Biochemist: The target is a DUF2958 domain-containing protein from Bacillota. Its binding site is mostly loops, mixing hydrophobic and charged side chains.

Target sequence: MKLITKELEKLFEKYPIGSQDGLAGKAKVIAKFFNPTGVGTWIITEGNKLENGDYEMFGYCHLGDDEMAELGYVMLSELENLKLPFGLKVERDLYMPKDCDLIQAMKTTGITPPSYMLEDYEKEQNNDNMDYDY

Starting minibinder: QFSEASQEIIELIKQQAPDFPMTLNVNENGEFTLKYDDDDDDDDDDDPEEKELQRERREFIRVVVVILEILILLKQQ

Predicted complex (target, then binder):
């Protein structure tokens, strides 16, 4: 399947690398890529199209362990060239909600968000809704 | 025989899911391959049929990959 569509190209133009600095879990998701054969989820929030047509992407990279998962960089070519069992390839998630933030995407994927993202995310909600964390 | 056991697994899966939108084969090296029957690169990601096919494929792949990996490990003994 094609990982980058014309619609996603427009989203990458809106969210280049660095454009969502400081948003953490509130960053908007451009796309979610996943390994259909096992572990591997890439939730992309920013990216730049390179001169060779590749993409330098930034997002949450989860390779099966919540503690080792982190924000990082991945090239489109790295995902396209990933050798998966049974001749399968990385896919783009077609069920990802529109206008979804990083925390929402993690929760729908079954990924536990890291504590530092949840703390910032909950503080903003507490300011709005007077939630109790105690 | 590795190839014969692999073919028996393929036949069992076909019996339980004959209309599944993927093809499971064994290549000339004795390796299992999965291929989408109707994978197109169309830009219409909002097509409800394509979304449903992806969901069905994910469930099928999840089960079949686990089974195949276990059986491959058992055959290496």
């Amino acid at each position: 399947m094609k990982l980058i569509t014309k619609e996603l190209e427009k989203l990458f133009e809106k969210y280049p690398i660095g454009s969502q600095d400081g948003l953490a879990g509130k960053a908007k998701v451009i796309a979610k890529f996943f390994n259909p054969t096992g572990v591997g989820t890439w939730i992309i929030t920013e990216g730049n199209k390179l001169e060779n047509g590749d993409y330098e992407m930034f997002g949450y990279c989860h390779l099966g362990d919540d503690e080792m998962a982190e924000l990082g960089y991945v090239m489109l070519s790295e995902l396209e060239n990933l050798k998966l069992p049974f001749g399968l390839k990385v896919e783009r998630d077609l069920y990802m909600p529109k206008d979804c933030d990083l925390i929402q995407a993690m929760k729908t994927t079954g990924i536990t968000p890291p504590s530092y993202m949840l703390e910032d995310y909950e503080k903003e909600q507490n300011n709005d809704n007077m939630d109790y964390d105690y | 025989q590795f190839s014969e056991a692999s073919q028996e697994i393929i036949e069992l899966i076909k019996q339980q899911a004959p209309d599944f939108p993927m093809t499971l084969n064994v290549n000339e090296n004795g390796e299992f391959t999965l291929k989408y029957d109707d994978d197109d690169d169309d830009d219409d990601d909002d097509d409800p049929e394509e979304k449903e096919l992806q969901r069905e494929r994910r469930e099928f792949i999840r089960v079949v990959v686990v089974i195949l990996e276990i059986l491959i490990l058992l055959k290496q003994q």

Structural biologist: The structures and binding effects here are all computed, and none is measured. Each variant edits the template, the best binder so far, and its edits carry forward only if it beats that template.

Biochemist: What happens with tyrosine in place of Phe32, methionine in place of Leu68 and valine in place of Ile72?

Structural biologist: Computed binding holds about steady. All three original residues, from the binder's second strand and second helix, surround target Phe86. Tyr32 and Met68 still pack there, while the shorter Val72 loses touch and binder Val64 makes contact.

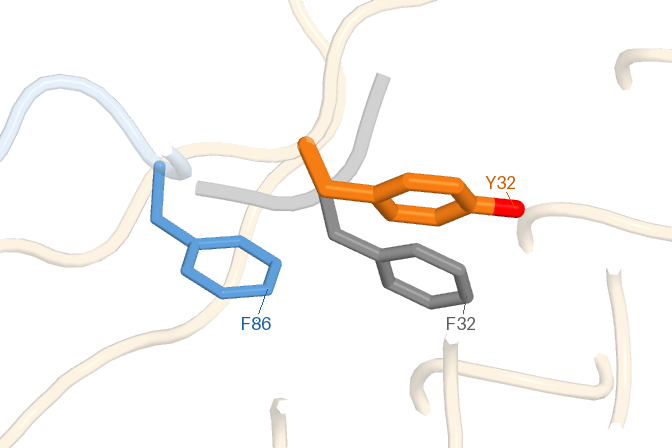
Tyrosine in place of Phe32 near target Phe86, with old side chains gray, new ones orange and target residues blue. The close-ups each come from a single predicted structure, whose polar contacts are dashed; the text goes by what most predictions agree on, which may be fewer bonds.

Biochemist: And threonine in place of Met22, glutamine in place of Asp45, phenylalanine in place of Glu50 and aspartate in place of Glu69?

Structural biologist: Computed binding goes down, and no reliable pose emerges. The original residues only graze the target, so their contacts don't explain it.

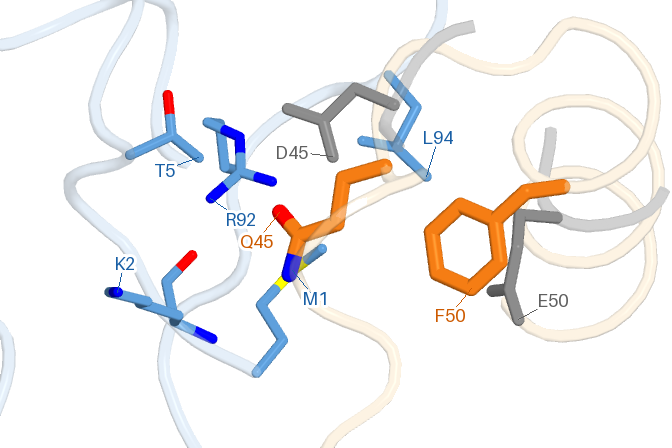
Glutamine in place of Asp45 and phenylalanine in place of Glu50, overlaid on the template's pose near target Arg92 and Leu94.

Biochemist: What about glycine in place of Pro21, proline in place of Tyr36 and proline in place of Asp45?

Structural biologist: Computed binding goes up sharply, making this the template. Strand position 36 gives up its hydrogen bond to target Glu91, and binder Arg57 forms a salt bridge there. Pro45 barely reaches the target but may stiffen the binder's acidic loop. No single edit can be credited.

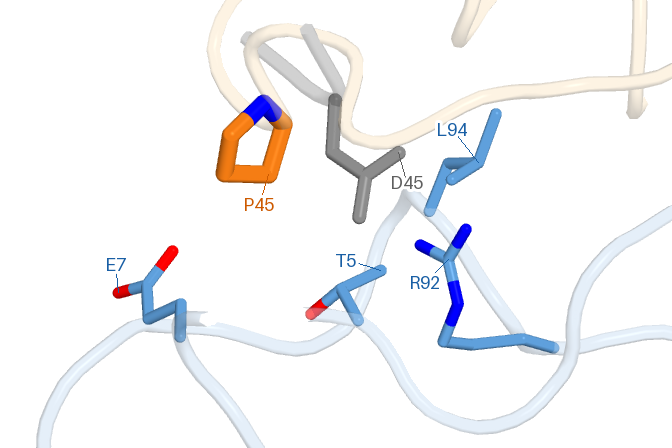
Proline in place of Asp45, near target Glu7, Arg92 and Leu94.

Biochemist: Suppose we have tyrosine in place of Met22, glutamate in place of Asp39 and histidine in place of Arg58?

Structural biologist: Down goes computed binding, by a lot. Tyr22, on the first strand, gains packing on target Leu88, and helix residue His58 still meets target Phe34. But binder Gln54 and Arg57 lose their polar links to target Glu91, which may outweigh the added packing.

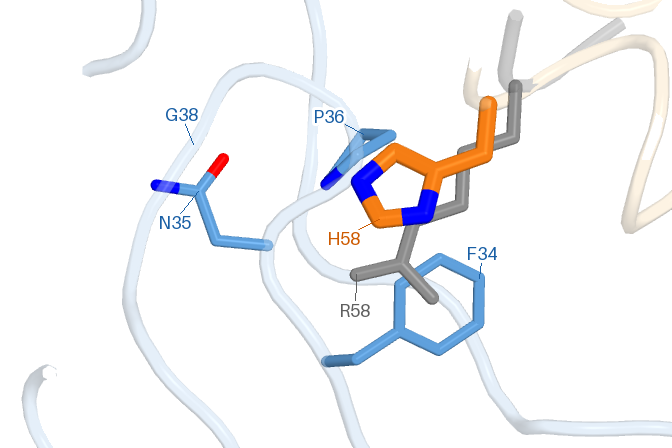
Histidine in place of Arg58, near target Phe34 and Pro36.

Biochemist: How about glutamate in place of Asp19, serine in place of Lys35, glutamate in place of Asp42 and methionine in place of Arg55?

Structural biologist: Computed binding is essentially unchanged. The first three positions have little or no target contact. Met55 packs on target Tyr95 as arginine does, suggesting that this helix contact needs no positive charge.

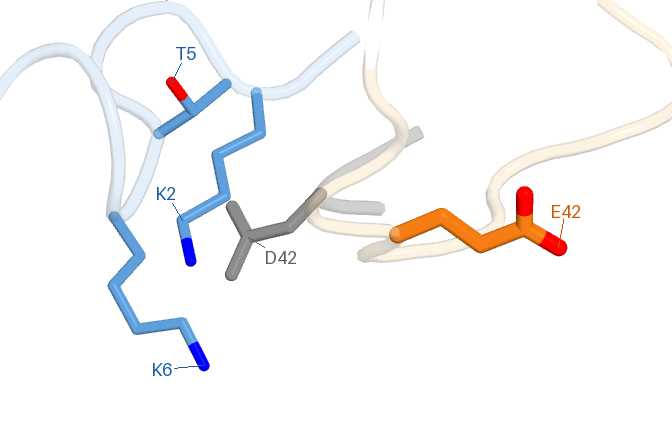
Glutamate in place of Asp42, near target Lys2, Thr5 and Lys6.

Biochemist: Take serine in place of Thr33, proline in place of Lys51, alanine in place of Glu52 and arginine in place of Gln54.

Structural biologist: Computed binding goes far down. Positions 51 and 52 let go of target Tyr95, and proline may distort their helix. Arg54 pairs with target Asp93 but loses glutamine's hydrogen bonds to target Glu91 and the backbone of target Arg92 and Leu94.

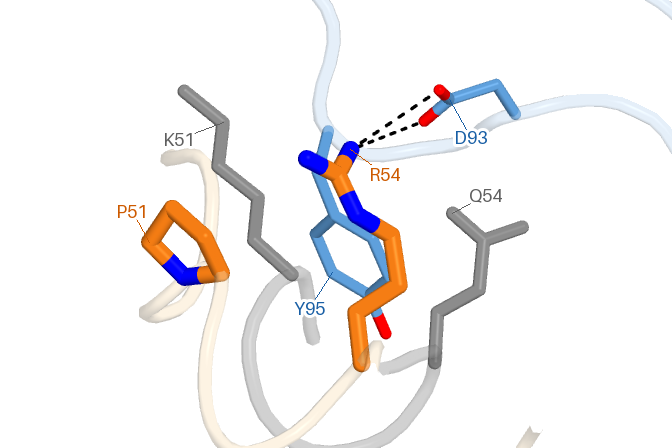
Arginine in place of Gln54 and proline in place of Lys51 near target Asp93 and Tyr95, with the old binder overlaid on the new pose.

Biochemist: And leucine in place of Met22, with glutamate in place of each of Lys35, Asp40 and Arg58?

Structural biologist: Computed binding goes down steeply. Glu58 still packs on target Phe34, but binder Gln54 loses that ring and its bond to target Glu91. A negative charge may sit poorly near target Glu91 and Asp93.

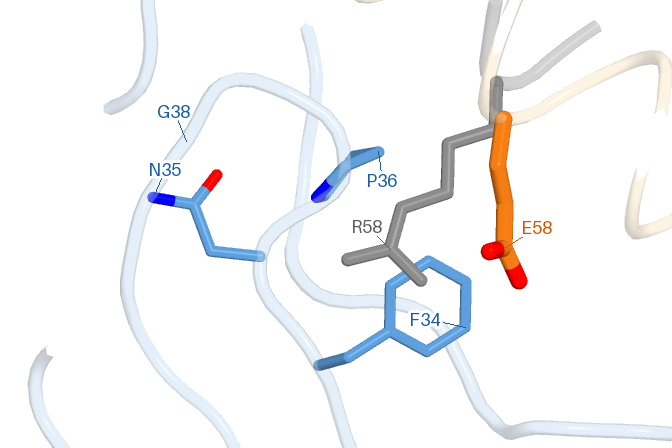
Glutamate in place of Arg58, near target Phe34 and Pro36.

Biochemist: What of glutamate in place of Leu34, phenylalanine in place of Arg55, leucine in place of Arg62 and glutamine in place of Leu68?

Structural biologist: There is a large drop in computed binding. Strand residue Glu34 keeps the backbone hydrogen bond to target Phe86, but brings a charge against target Leu88. Gln68 puts an amide on target Phe86, which binder Glu69 and Ile72 stop packing against. Covering polar groups with hydrophobic surface is probably costly.

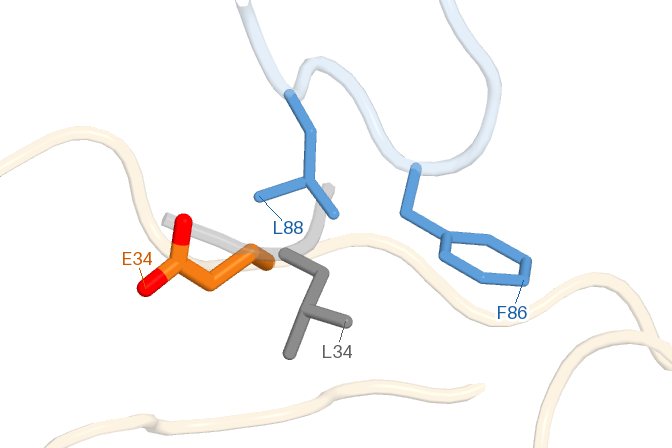
Glutamate in place of Leu34, near target Phe86 and Leu88.

Biochemist: Consider glutamate in place of Lys51, tyrosine in place of Arg57 and threonine in place of Val65.

Structural biologist: Computed binding goes down heavily, and the pose moves. Along the helix, Glu51 leaves target Leu94 and Tyr95, and Tyr57 trades the salt bridge with target Glu91 for a hydrogen bond and packing. The more polar Thr65 keeps target Phe86 but loses target Thr37 and Pro85.

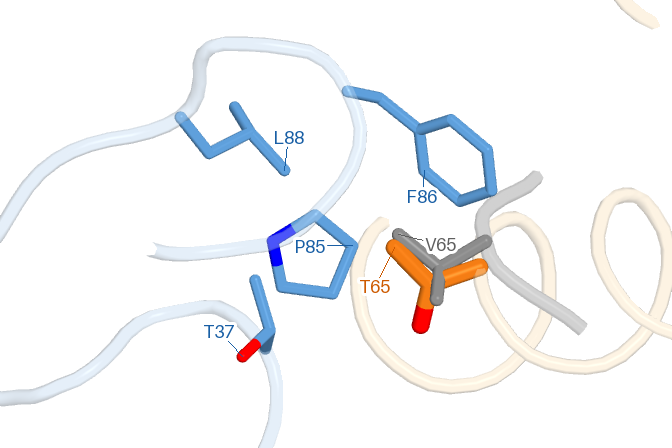
Threonine in place of Val65, near target Thr37, Pro85 and Phe86.

Biochemist: Then alanine in place of Pro45, leucine in place of both Arg57 and Arg62, and glycine in place of Glu69?

Structural biologist: Computed binding goes a long way down, with no trustworthy pose. Leucine cannot make Arg57's salt bridge to target Glu91, and glycine may loosen the helix beside target Phe86, though both explanations are inferences.

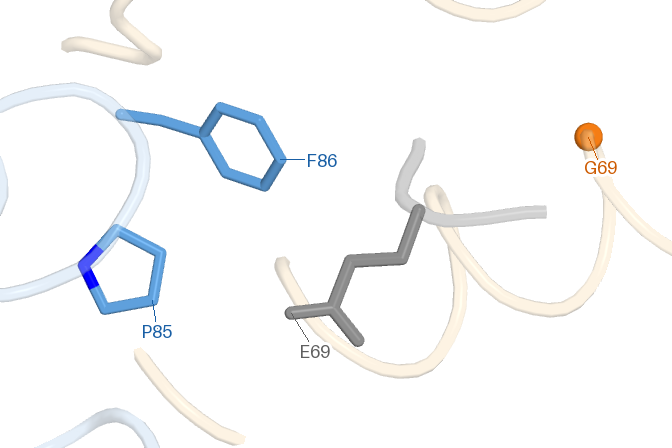
Glycine in place of Glu69, overlaid on the template's pose near target Pro85 and Phe86.

Biochemist: What follows from alanine in place of Arg55, lysine in place of Arg57, threonine in place of Val65 and phenylalanine in place of Leu68?

Structural biologist: A steep fall in computed binding. The binder shifts, Ala55 misses target Tyr95, and Lys57 fails to hold target Glu91 despite its positive charge. Phe68 stays on target Phe86, but Thr65 slips off it.

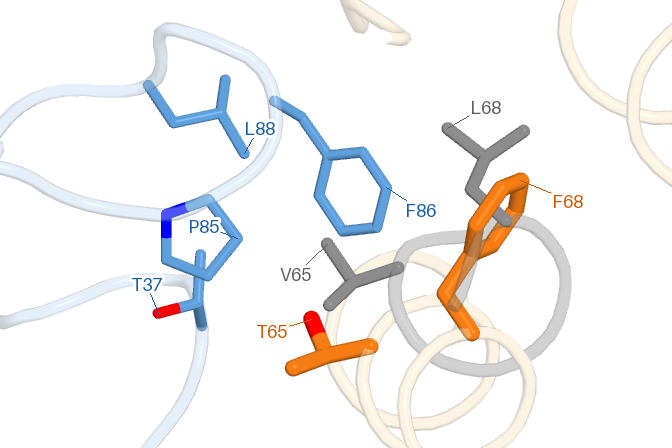
Threonine in place of Val65 and phenylalanine in place of Leu68, near target Thr37, Pro85 and Phe86.

Biochemist: And methionine in place of Thr33, leucine in place of Asp39, isoleucine in place of Gln54 and phenylalanine in place of Arg58?

Structural biologist: Computed binding goes down greatly. Met33 adds packing on target Gly87, and Phe58 on target Glu91. Ile54 still touches target Leu94, but lacks an amide to hydrogen-bond with that loop, a loss that packing apparently cannot repay.

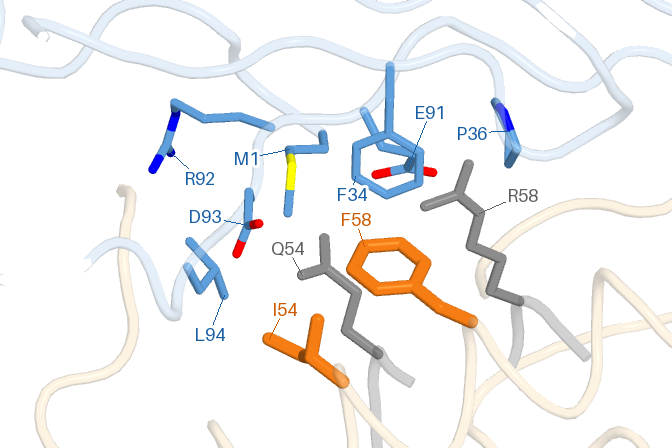
Isoleucine in place of Gln54 and phenylalanine in place of Arg58, near target Phe34, Glu91 and Leu94.

Biochemist: How about lysine in place of Gly21, methionine in place of Pro36, alanine in place of Asp41 and glutamine in place of Arg62?

Structural biologist: Computed binding goes up, and this becomes the template. Unlike proline, the long, flexible Met36 reaches target Met1 and Glu91. Gln62 packs on target Thr37, where arginine only brushes nearby. In the binder's loop, Asp44 gains a salt bridge with target Arg92 and packs on target Leu94. These gains come together, so their shares are unknown.

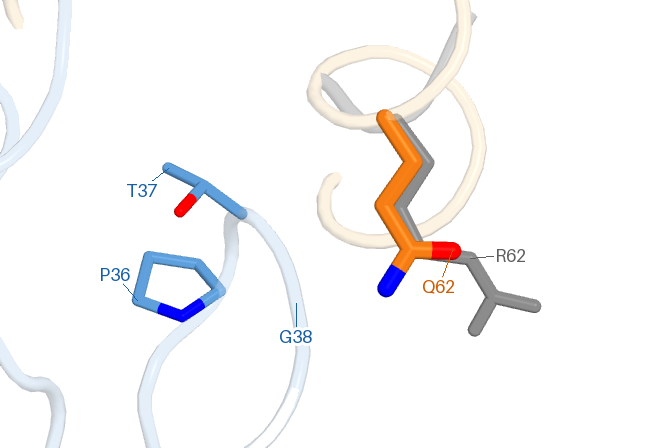
Glutamine in place of Arg62, near target Pro36, Thr37 and Gly38.

Biochemist: What about tryptophan in place of Phe32, glycine in place of Asp40, and alanine in place of both Arg55 and Glu69?

Structural biologist: Computed binding goes down. Trp32 retains target Phe86 and Ala55 retains target Tyr95, but the small Ala69 hardly reaches target Phe86. Binder Asp44 loses its target contacts, perhaps because glycine loosens the loop.

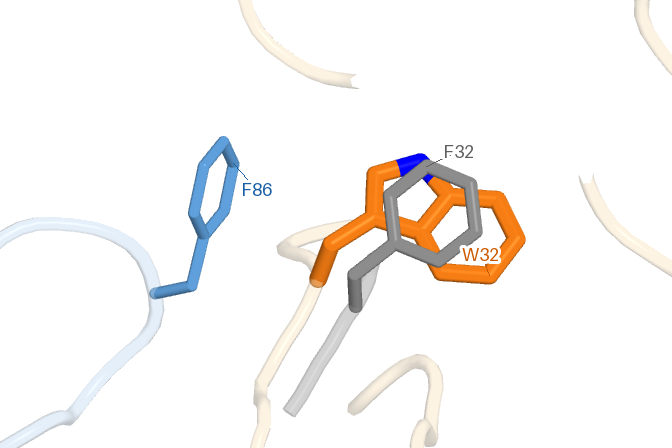
Tryptophan in place of Phe32, near target Phe86.

Biochemist: Suppose lysine in place of Phe32, valine in place of Met36, asparagine in place of Asp43 and glutamate in place of Arg55?

Structural biologist: Computed binding goes down sharply. Lys32 sets a charged side chain against target Phe86, the shorter Val36 loses target Met1, and Glu55 leaves target Tyr95. Asn43 removes a like-charge pairing with target Glu7, yet binder Asp42 and Asp44 lose their salt bridges to target Lys2 and Arg92.

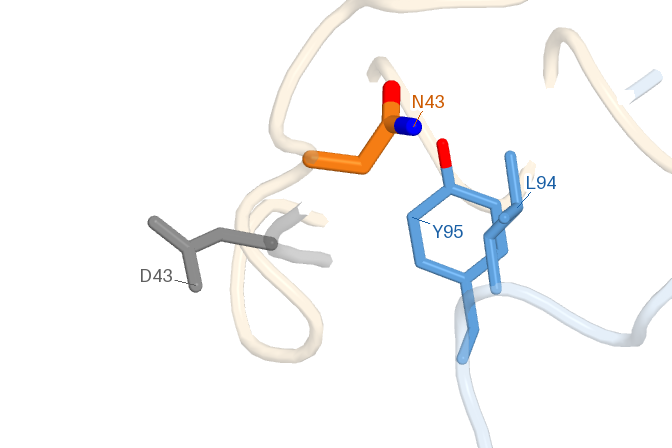
Asparagine in place of Asp43 near target Leu94 and Tyr95, with the old binder overlaid on the new pose.

Biochemist: And arginine in place of Gln54, aspartate in place of Gln62 and glutamate in place of Val65?

Structural biologist: Computed binding goes far down, leaving no dependable pose. Arginine probably again disrupts glutamine's hydrogen bonds, while Glu65 would press a charge against hydrophobic target Pro85 and Phe86.

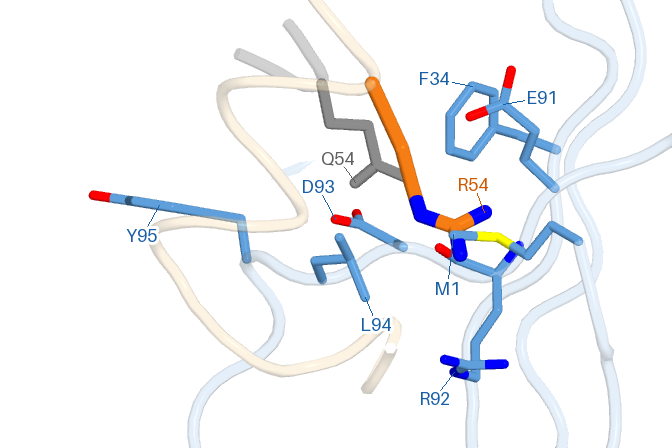
Arginine in place of Gln54, overlaid on the template's pose near target Glu91, Arg92 and Leu94.

Biochemist: Take isoleucine in place of both Pro45 and Leu68, with valine in place of Ile61.

Structural biologist: These send computed binding down. Both isoleucines preserve their positions' packing, but the shorter Val61 no longer reaches target Leu88. Binder Asp44 also releases target Arg92, possibly because the loop lacks proline's restraint.

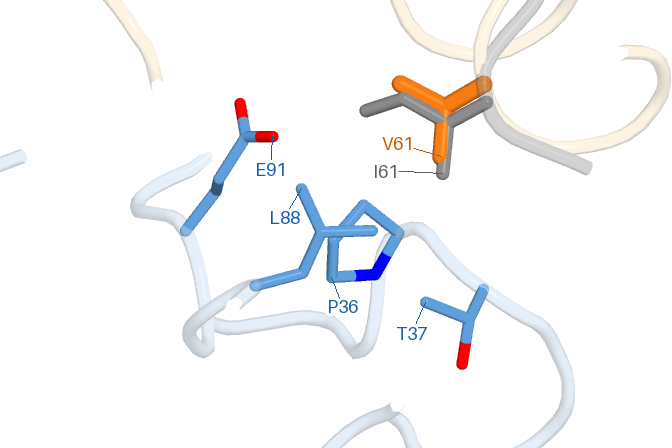
Valine in place of Ile61, near target Pro36, Thr37 and Leu88.

Biochemist: What about asparagine in place of Leu34, glutamine in place of Ala41 and arginine in place of Glu50?

Structural biologist: Computed binding goes down a great deal. The pose shifts, and binder Phe32 takes over position 34's backbone bond to target Phe86 and packing on target Leu88. Arg50 approaches the likewise positive target Arg92, and the acidic loop's salt bridges disappear.

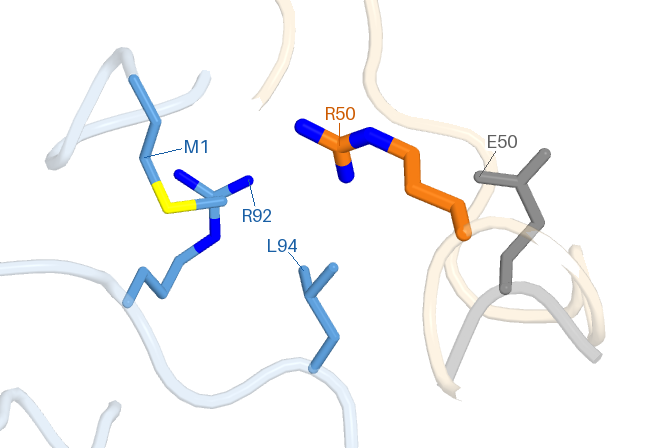
Arginine in place of Glu50, near target Arg92 and Leu94.

Biochemist: Which design comes out best overall?

Structural biologist: The one carrying Lys21, Met36, Ala41, Pro45 and Gln62. Its computed binding is far above the start's, and its interface is confidently modelled.

Final sequence: QFSEASQEIIELIKQQAPDFKMTLNVNENGEFTLKMDDDDADDDPDDPEEKELQRERREFIQVVVVILEILILLKQQ

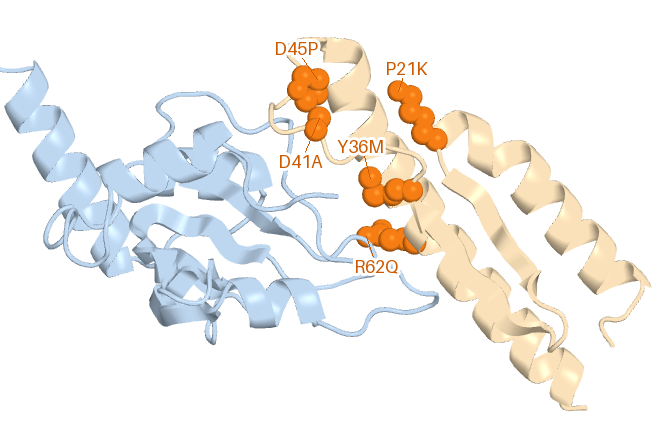
The final complex, with the target pale blue, the binder pale orange and side chains differing from the start as orange spheres.

Biochemist: So what does this target want from a binder?

Structural biologist: The predictions favor a hydrophobic cradle around target Phe86 and Leu88, built from binder Phe32, Leu34, Ile61, Val65, Leu68 and Ile72, with Leu34 adding a backbone hydrogen bond. Beside it, they favor Gln54's amide bonding to the target's Glu91–Leu94 loop and Arg57 pairing with target Glu91. Long side chains at binder positions 36, 51, 55 and 58 cover target Met1, Leu94, Tyr95 and Phe34. Binder aspartates at 42 and 44, next to Pro45, meet the target's positive Lys2, Lys6 and Arg92.

They disfavor polar or charged residues in the cradle, replacing Gln54, Arg57 or Arg58, and proline or glycine in the contacting helix. Because the edits come in groups, each single-position preference remains an inference.